Q: The target is a bacterial DUF309 domain-containing protein, and the design is a 79-residue minibinder.

Target sequence: MSVQPPFDPAAAHRWFSGDFFNRVWEYLEKNDRSCEDSEKMLSLAHASLAHWRLREDATPQNFSIGYWQVSRVYAVLGMAELAHRYGVLSLHAAENEPPFYRAYAHEAIARAAQVGGDDATRMEHLEKARALLDEIEDDEERALLEPDLSELAS

Starting binder: MDKFFDSVVNLIFRKTKFKSKQEVFDKVLSIFEKAYENGSDDLDDDLFSLIDYDDDNNMFLFFLLYKAYKRYKKEKEKK

The two are predicted to dock like this:
């Protein structure tokens, strides 16, 4: 008989996948992030992703967003190759999802390229994200995505 | 008013059971004002209260609310 934890592991995965994901944003948007803040941010993003992987009900949208967050974390930490890797994983997860998610996956790849000084890749994926932006029917979603793409244009 | 902020409020209203956009607007502003006055970059507890059910449906909303708060802070600094 296997040892049972004093809690429901499935409920814990459901809780912490979202909870840790949501806690990353405080650090990501923080001015003057300390080294300790950076390690917390990285830990939370990966822990969230691990919980998503252990949920039986996780969806492609969950992974698209989770990989995108990890990509963004690596980008703000200046780690272009890792940011790119997770941007690509986000894009693969978003393959059959609405254009909003696919556009943000391309944004992640473009942002990783910007960190790495790869202007050709940045512009290629920025163009793809803009084409998908035009396919987004929801005016609010377009308004939310557009500023992020504008940051990448120069 | 900032179009980005209005878009976030509209999205929250569509994804939640609040009775009006004005109620969402007022709650978000209250959260931002409280955090700003306290010199805090941590909105988590208040945002968990604002979006108080389903942990999956609202993953993107925290991202958007933190971006809106960053814009709110910039606007307050100009004044």
């Amino acid at each position: 008989m296997s040892v049972q934890p004093p809690f429901d592991p499935a409920a814990a995965h459901r809780w912490f996948s979202g909870d840790f994901f949501n806690r990353v944003w405080e650090y990501l948007e923080k001015n003057d992030r300390s080294c300790e803040d950076s390690e917390k941010m990285l830990s939370l993003a990966h822990a969230s992703l691990a919980h998503w992987r252990l949920r039986e009900d996780a969806t492609p949208q969950n992974f698209s967003i989770g990989y995108w967050q990890v990509s963004r974390v690596y980008a703000v930490l200046g780690m272009a190759e890792l940011a790119h890797r997770y941007g690509v994983l986000s894009l693969h997860a978003a393959e059959n999802e609405p254009p909003f998610y696919r556009a943000y996956a391309h944004e992640a790849i473009a942002r990783a390229a910007q960190v790495g000084g790869d202007d050709a890749t940045r512009m290629e994926h920025l163009e793809k994200a803009r084409a998908l932006l035009d396919e987004i029917e929801d005016d609010e979603e377009r308004a939310l995505l557009e500023p992020d793409l504008s940051e990448l244009a120069s | 008013m900032d179009k980005f902020f209005d878009s976030v409020v509209n999205l929250i209203f569509r994804k939640t059971k609040f009775k009006s956009k004005q109620e969402v607007f007022d709650k978000v502003l209250s959260i931002f004002e409280k955090a700003y006055e306290n010199g805090s970059d941590d909105l988590d507890d208040d945002l968990f209260s604002l979006i108080d059910y389903d942990d999956d449906n609202n993953m993107f909303l925290f991202f958007l609310l933190y971006k809106a708060y960053k814009r709110y802070k910039k606007e307050k600094e100009k004044k």

What surface does the binder cover?

A: A mostly helical face, where the target's F21, W25, W52, I65, W68, F100 and L144 form a hydrophobic patch bordered by charges such as R23, E26, E29, E140 and D148. The binder's fourth helix lies across the patch, with its first and third helices at the edges. All structures and binding changes here are computed, not measured in a lab.

Q: The first trial swaps the binder's F48L, D55E and F62E. In helix 4, F62 rests on target N22, while F48 in helix 3 and D55 in a loop only graze the target. Is this an upgrade over the parent sequence, the best design so far?

A: No, a predicted downgrade, with no reliable bound arrangement. Losing aromatic surface may matter, but no single swap can be blamed.

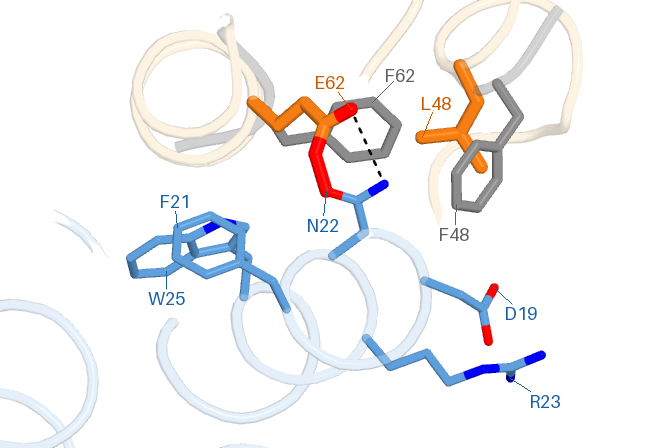
F62E and F48L near target D19, N22 and W25, with old side chains gray, new ones orange and target residues blue. In every panel, a dashed line is a polar contact in that particular model; some don't hold up in repeat predictions, and the text doesn't count them.

Q: F63, in helix 4, sits against target W25 and W68. Is the predicted effect of F63V on affinity positive, negative or null?

A: Negative, as modelled, and the binder's placement becomes uncertain. Valine is probably too short to replace a ring against these tryptophans.

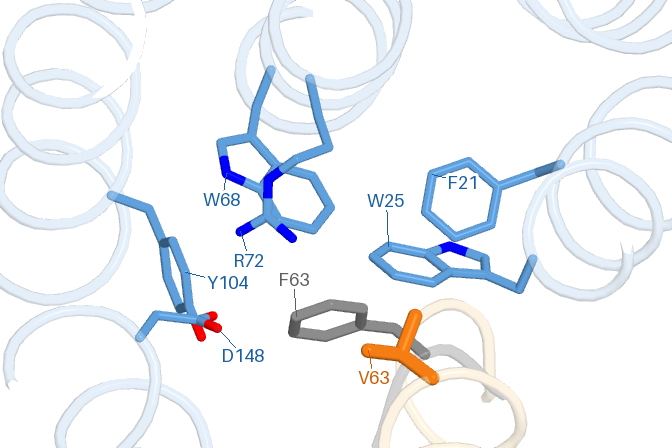
F63V with target W25, W68 and R72.

Q: F60, on the same helix, touches target I65, W68 and F100. Is the F60Y variant predicted to bind weaker or stronger?

A: Weaker, the prediction suggests, and no convincing complex emerges. The added hydroxyl may be hard to accommodate in such nonpolar surroundings.

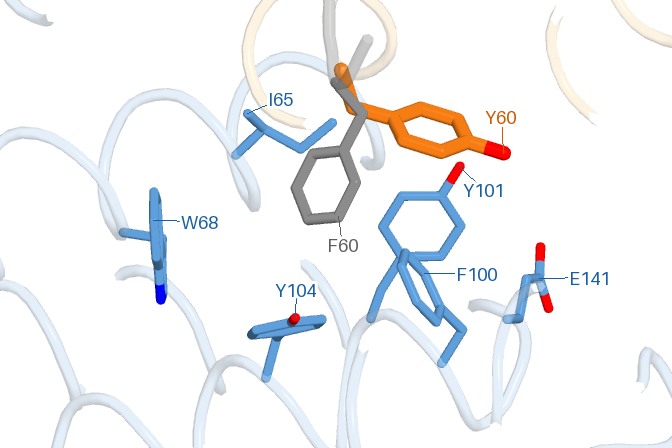
F60Y among target I65, W68 and F100.

Q: Take F4M, F63W and Y66G. F4, in helix 1, touches target L144; F63 meets the tryptophans; Y66, in helix 4, covers target W25 and E26. Would these swaps hurt?

A: Yes, they are predicted to hurt, leaving the binding mode unresolved. Tryptophan could crowd the site and glycine could loosen the helix, but their effects are inseparable here.

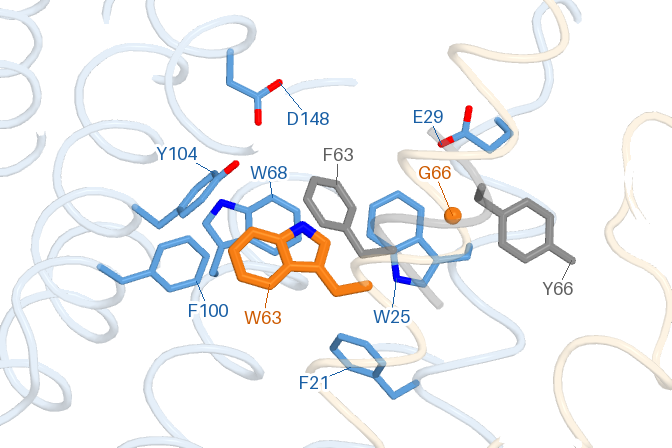
F63W and Y66G near target W25, E29 and W68.

Q: K3, in helix 1, just brushes target A143, and F62 lies on target N22. Can K3R with F62K be regarded as beneficial?

A: No, the pair is predicted to be detrimental, and the docking is unreliable. K3R is conservative, so I suspect the charge replacing the ring at 62.

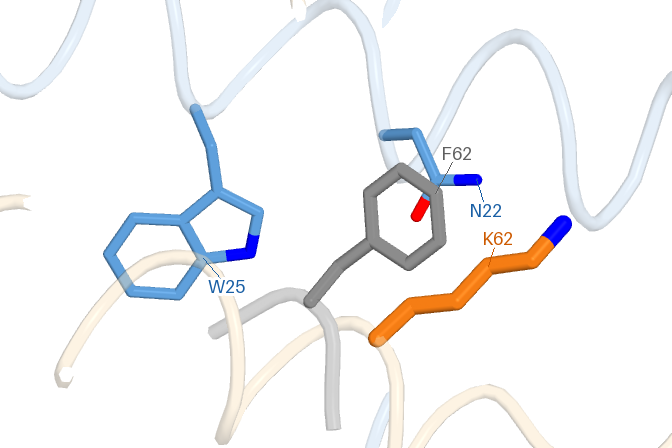
F62K beside target N22 and W25.

Q: Consider F4H, D42K and Y66N. F4 touches target L144, Y66 covers target W25 and E26, and D42, in helix 3, sits near the like charge of E26. Is the binder expected to stick better?

A: No, predicted binding stays roughly where it was, though the binder shifts. H4 keeps target L144, and N66 touches target W25 and hydrogen-bonds to N22. K42 trades one like-charge neighbor for another, target R23, and binder D56 loses its salt bridge to target R55. Gains and losses may cancel, and the parent sequence stays.

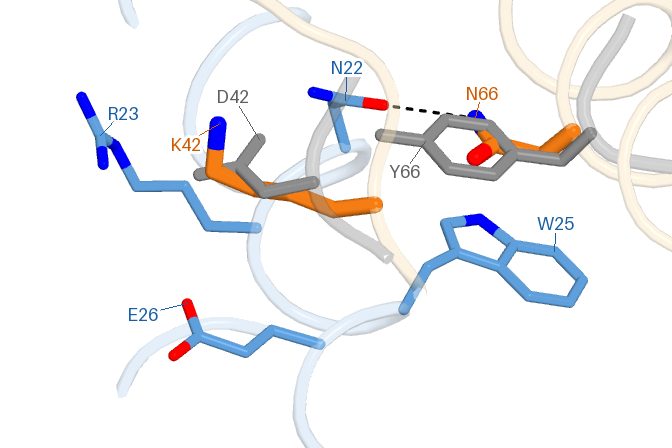
D42K and Y66N near target N22, R23, W25 and E26, with the old binder laid onto the new pose.

Q: Is F63Y, at the ring lying against target W25 and W68, an upgrade?

A: Yes, a predicted upgrade, and it enters the parent sequence. Y63 keeps both tryptophans, touches target L144 and hydrogen-bonds to target R72 and D148. The ring apparently preserves the packing while its hydroxyl reaches polar partners at the patch's edge.

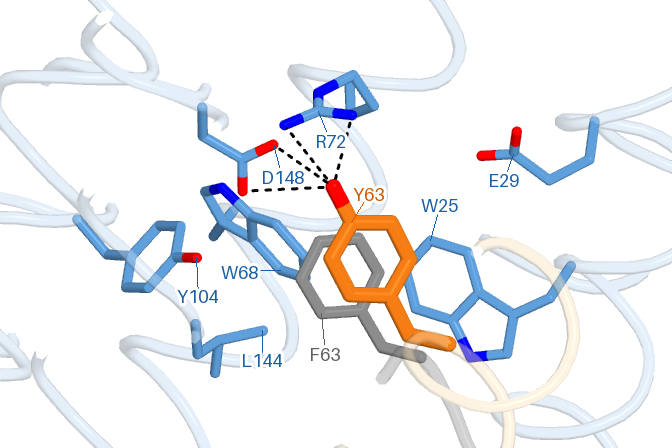
F63Y with target W25, W68, R72 and D148.

Q: F62 rests on target N22. Is the effect of F62V positive, negative or null?

A: Negative, by prediction. V62 still touches target N22 and adds W25, so its contacts don't explain the drop. A broad ring may simply fill this space better.

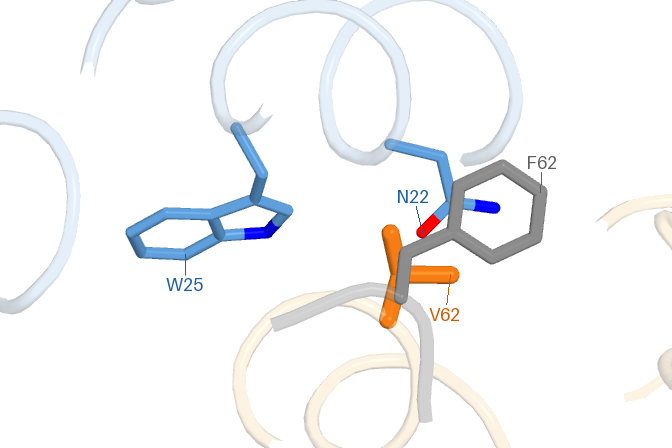
F62V beside target N22 and W25.

Q: F48 now lies on target N22 and R23, and L64, in helix 4, touches target L144. With F48Q and L64F, is the design predicted to bind weaker or stronger?

A: Stronger, as computed, and both swaps carry forward. Q48 makes no lasting contact, while F64 keeps target L144 and reaches F100 and Y104. That added aromatic packing is the plausible source, although neither swap is tried alone.

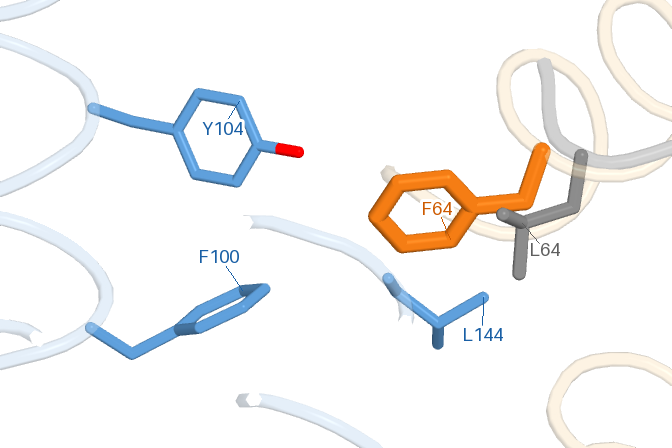
L64F with target F100, Y104 and L144.

Q: F4 now touches target L144 and P147, and K67, in helix 4, forms salt bridges with target D148 and E151. Would F4K with K67R hurt?

A: Yes, the pair is expected to hurt. K4 keeps only target P147. R67 retains the salt bridges but approaches the positive target R72. Lost packing, repulsion or both could be responsible.

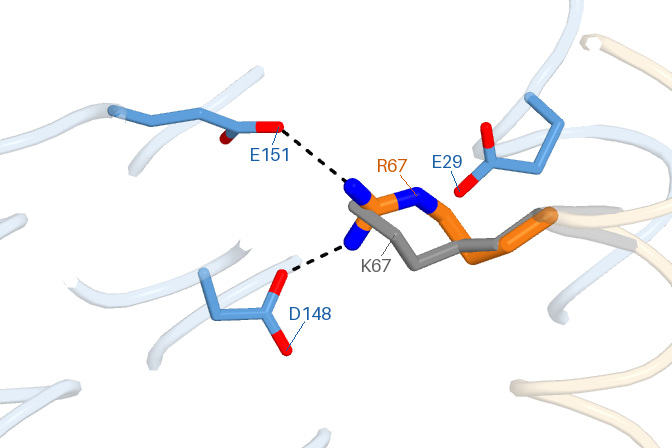
K67R with target E29, D148 and E151.

Q: D42 sits against the negative target E26. Can D42F be regarded as beneficial?

A: No, it is modelled as detrimental. F42 lies on target R23 and the like-charge pairing disappears, so the contacts offer no clear reason. A large nonpolar ring may suit this charged rim poorly.

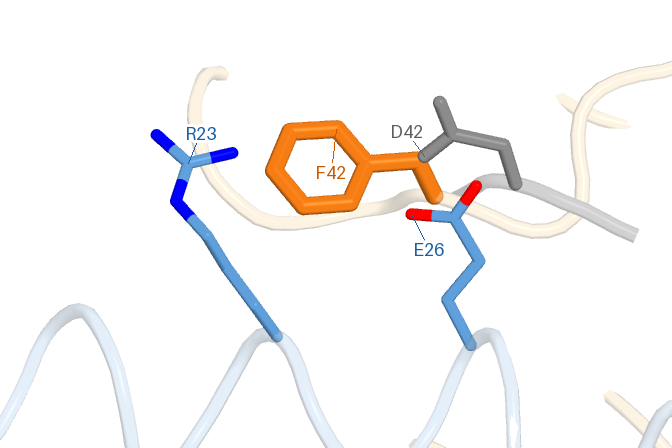
D42F near target R23 and E26.

Q: Y63 meets the tryptophans and hydrogen-bonds to target R72 and D148; F64 touches target F100, Y104 and L144. Is Y63M with F64W expected to make the binder stick better?

A: No, predicted binding is far worse. M63 keeps the tryptophans but loses the hydrogen bonds, and W64 retains only target L144. Weakening neighboring anchors together probably accounts for the size of the drop.

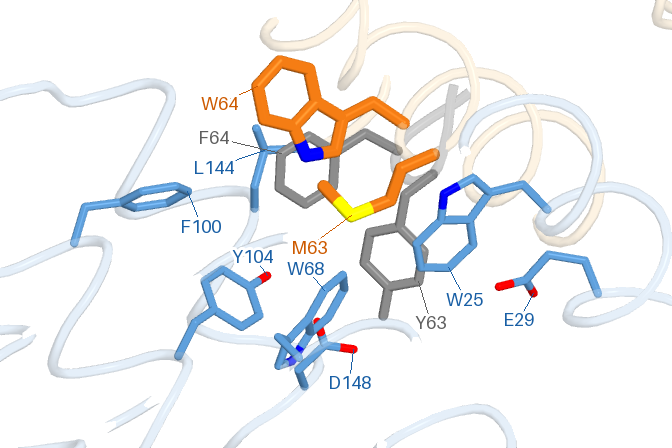
Y63M and F64W with target W25, W68, F100, Y104 and D148.

Q: Q48 has no stable partner, the loop residue Y53 skims target N22, and Y66 covers target W25, E26 and E29. Are Q48Y, Y53K and Y66E an upgrade?

A: No, a computed downgrade. K53 reaches target W15, but Y48 only grazes target N22 and E66 hardly meets target W25. Putting an acid near target E26 and E29 may be the cost, since the trial with neutral N66 holds level, but the other swaps cloud this.

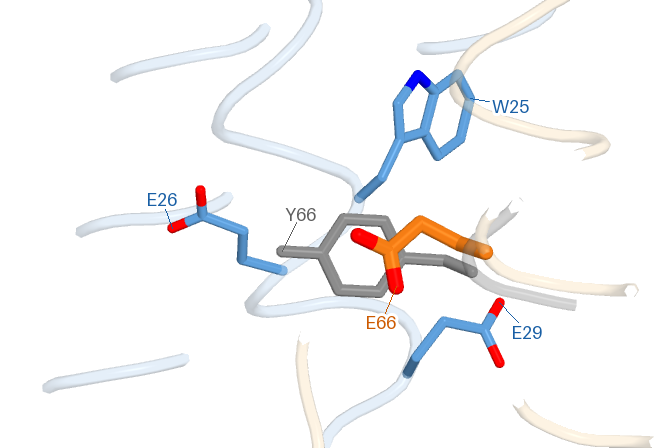
Y66E near target W25, E26 and E29.

Q: F4 touches target L144 and P147, Q48 is unengaged, and K67 pairs with target D148 and E151. Is the effect of F4W, Q48Y and K67Y positive, negative or null?

A: Negative, in the prediction. W4 keeps its packing and hydrogen-bonds to the backbone of target L144, Y48 bonds to target D19 and N22, and Y67 to target E151. Yet the salt bridges at 67 vanish, and binder F64 loses target F100 and Y104. The new hydrogen bonds seemingly cannot compensate.

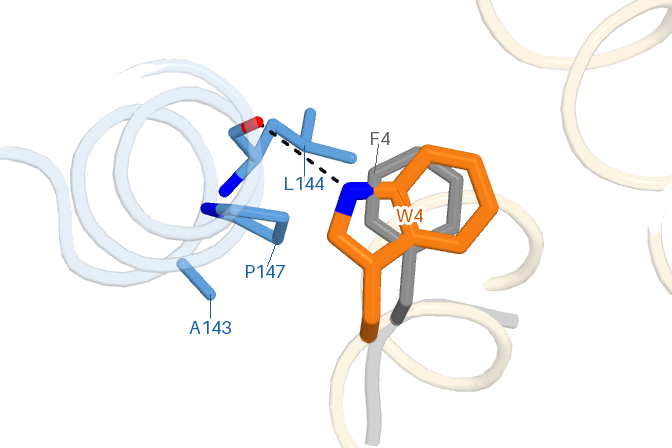
F4W with target A143, L144 and P147.

Q: F64 contacts target F100, Y104 and L144, and K70, in helix 4, forms a salt bridge with target E29. With F64I and K70N, is the design predicted to bind weaker or stronger?

A: Weaker, as modelled. N70 replaces the salt bridge with hydrogen bonds to E29. I64 keeps only L144, as leucine and tryptophan do, suggesting that phenylalanine's shape suits the aromatic pair. Either swap could contribute.

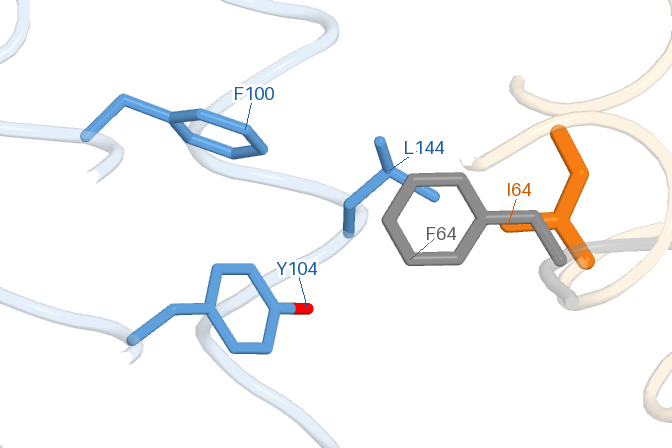
F64I with target F100, Y104 and L144.

Q: F4 touches target L144 and P147. D44, in helix 3, is near target E26. D56, at the start of helix 4, touches target W52 and pairs with R55, but lies close to the target's D57. Would F4Y, D44I and D56P hurt?

A: No, they should help, by prediction, and all join the parent sequence. Y4 keeps its partners, and I44 lies on target N22 and R23. P56 touches target W52 and D57, with a backbone hydrogen bond to target N62. Binder D45 and D54 gain salt bridges to target R23 and R14, respectively. Removing acids from beside acids plausibly helps, and proline often suits a helix's first turn, but the credit cannot be divided.

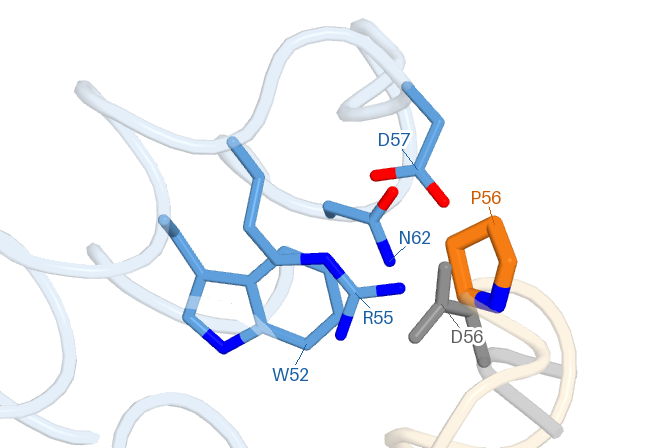
D56P with target W52, R55, D57 and N62.

Q: D42 now has no steady partner, while the loop residue D54 pairs with target R14 and hydrogen-bonds through the backbone to target R55. Can D42S with D54E be regarded as beneficial?

A: No, it is predicted to be inconsequential, so neither swap is kept. S42 stays unengaged. E54 keeps the backbone bond and exchanges the salt bridge for packing on target R14 and W15, apparently an even trade.

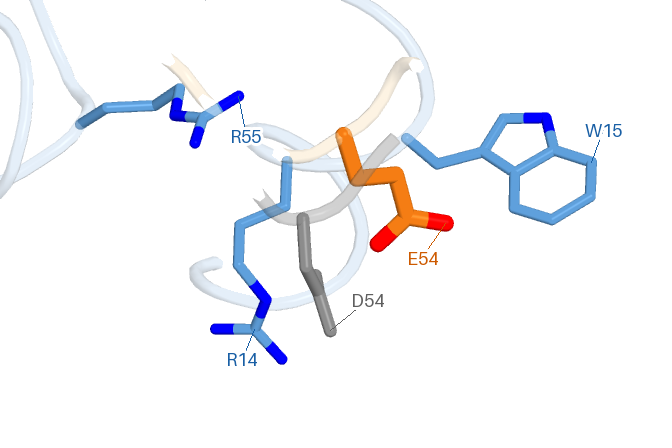
D54E with target R14, W15 and R55.

Q: Which design is best overall?

A: The one carrying F4Y, D44I, F48Q, D56P, F63Y and L64F. It is predicted to bind far better than the start, with a confidently modelled interface.

Final binder: MDKYFDSVVNLIFRKTKFKSKQEVFDKVLSIFEKAYENGSDDLIDDLQSLIDYDDPNNMFLFYFLYKAYKRYKKEKEKK

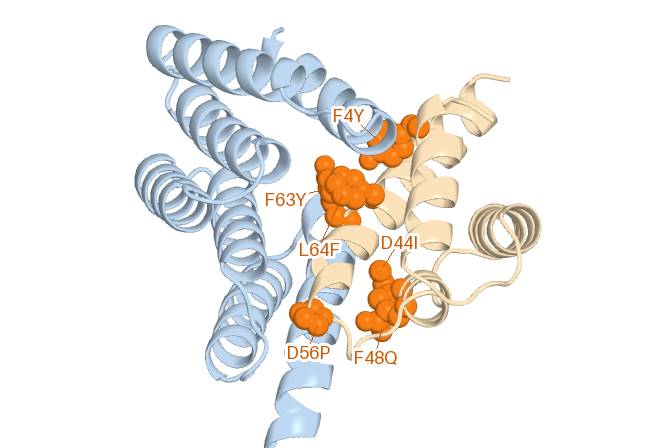
The final complex, with the target pale blue, the binder pale orange and side chains that differ from the start as orange spheres.

Q: What does this target want from a binder?

A: The predictions favor an aromatic face on helix 4: phenylalanine at 60 against target I65, W68 and F100, phenylalanine at 62 against N22 and W25, and phenylalanine at 64 reaching F100, Y104 and L144. At 63 they favor tyrosine, with its ring on the tryptophans and its hydroxyl toward target D148. M59, never varied, covers target F21 and W52.

Around that core, the best model has lysine at 67 for target D148 and E151, rings at 4 and 66, and uncharged residues at 44 and 56, while binder S7, N10 and R14 engage target E140 and D138. These preferences are less certain, resting on combined swaps or on contacts alone.

The predictions argue against shrinking the central rings, adding a hydroxyl at 60 or placing phenylalanine at 42, and more tentatively against a charge at 62, tryptophan at 63 or 64, and acids beside the target's acidic rim.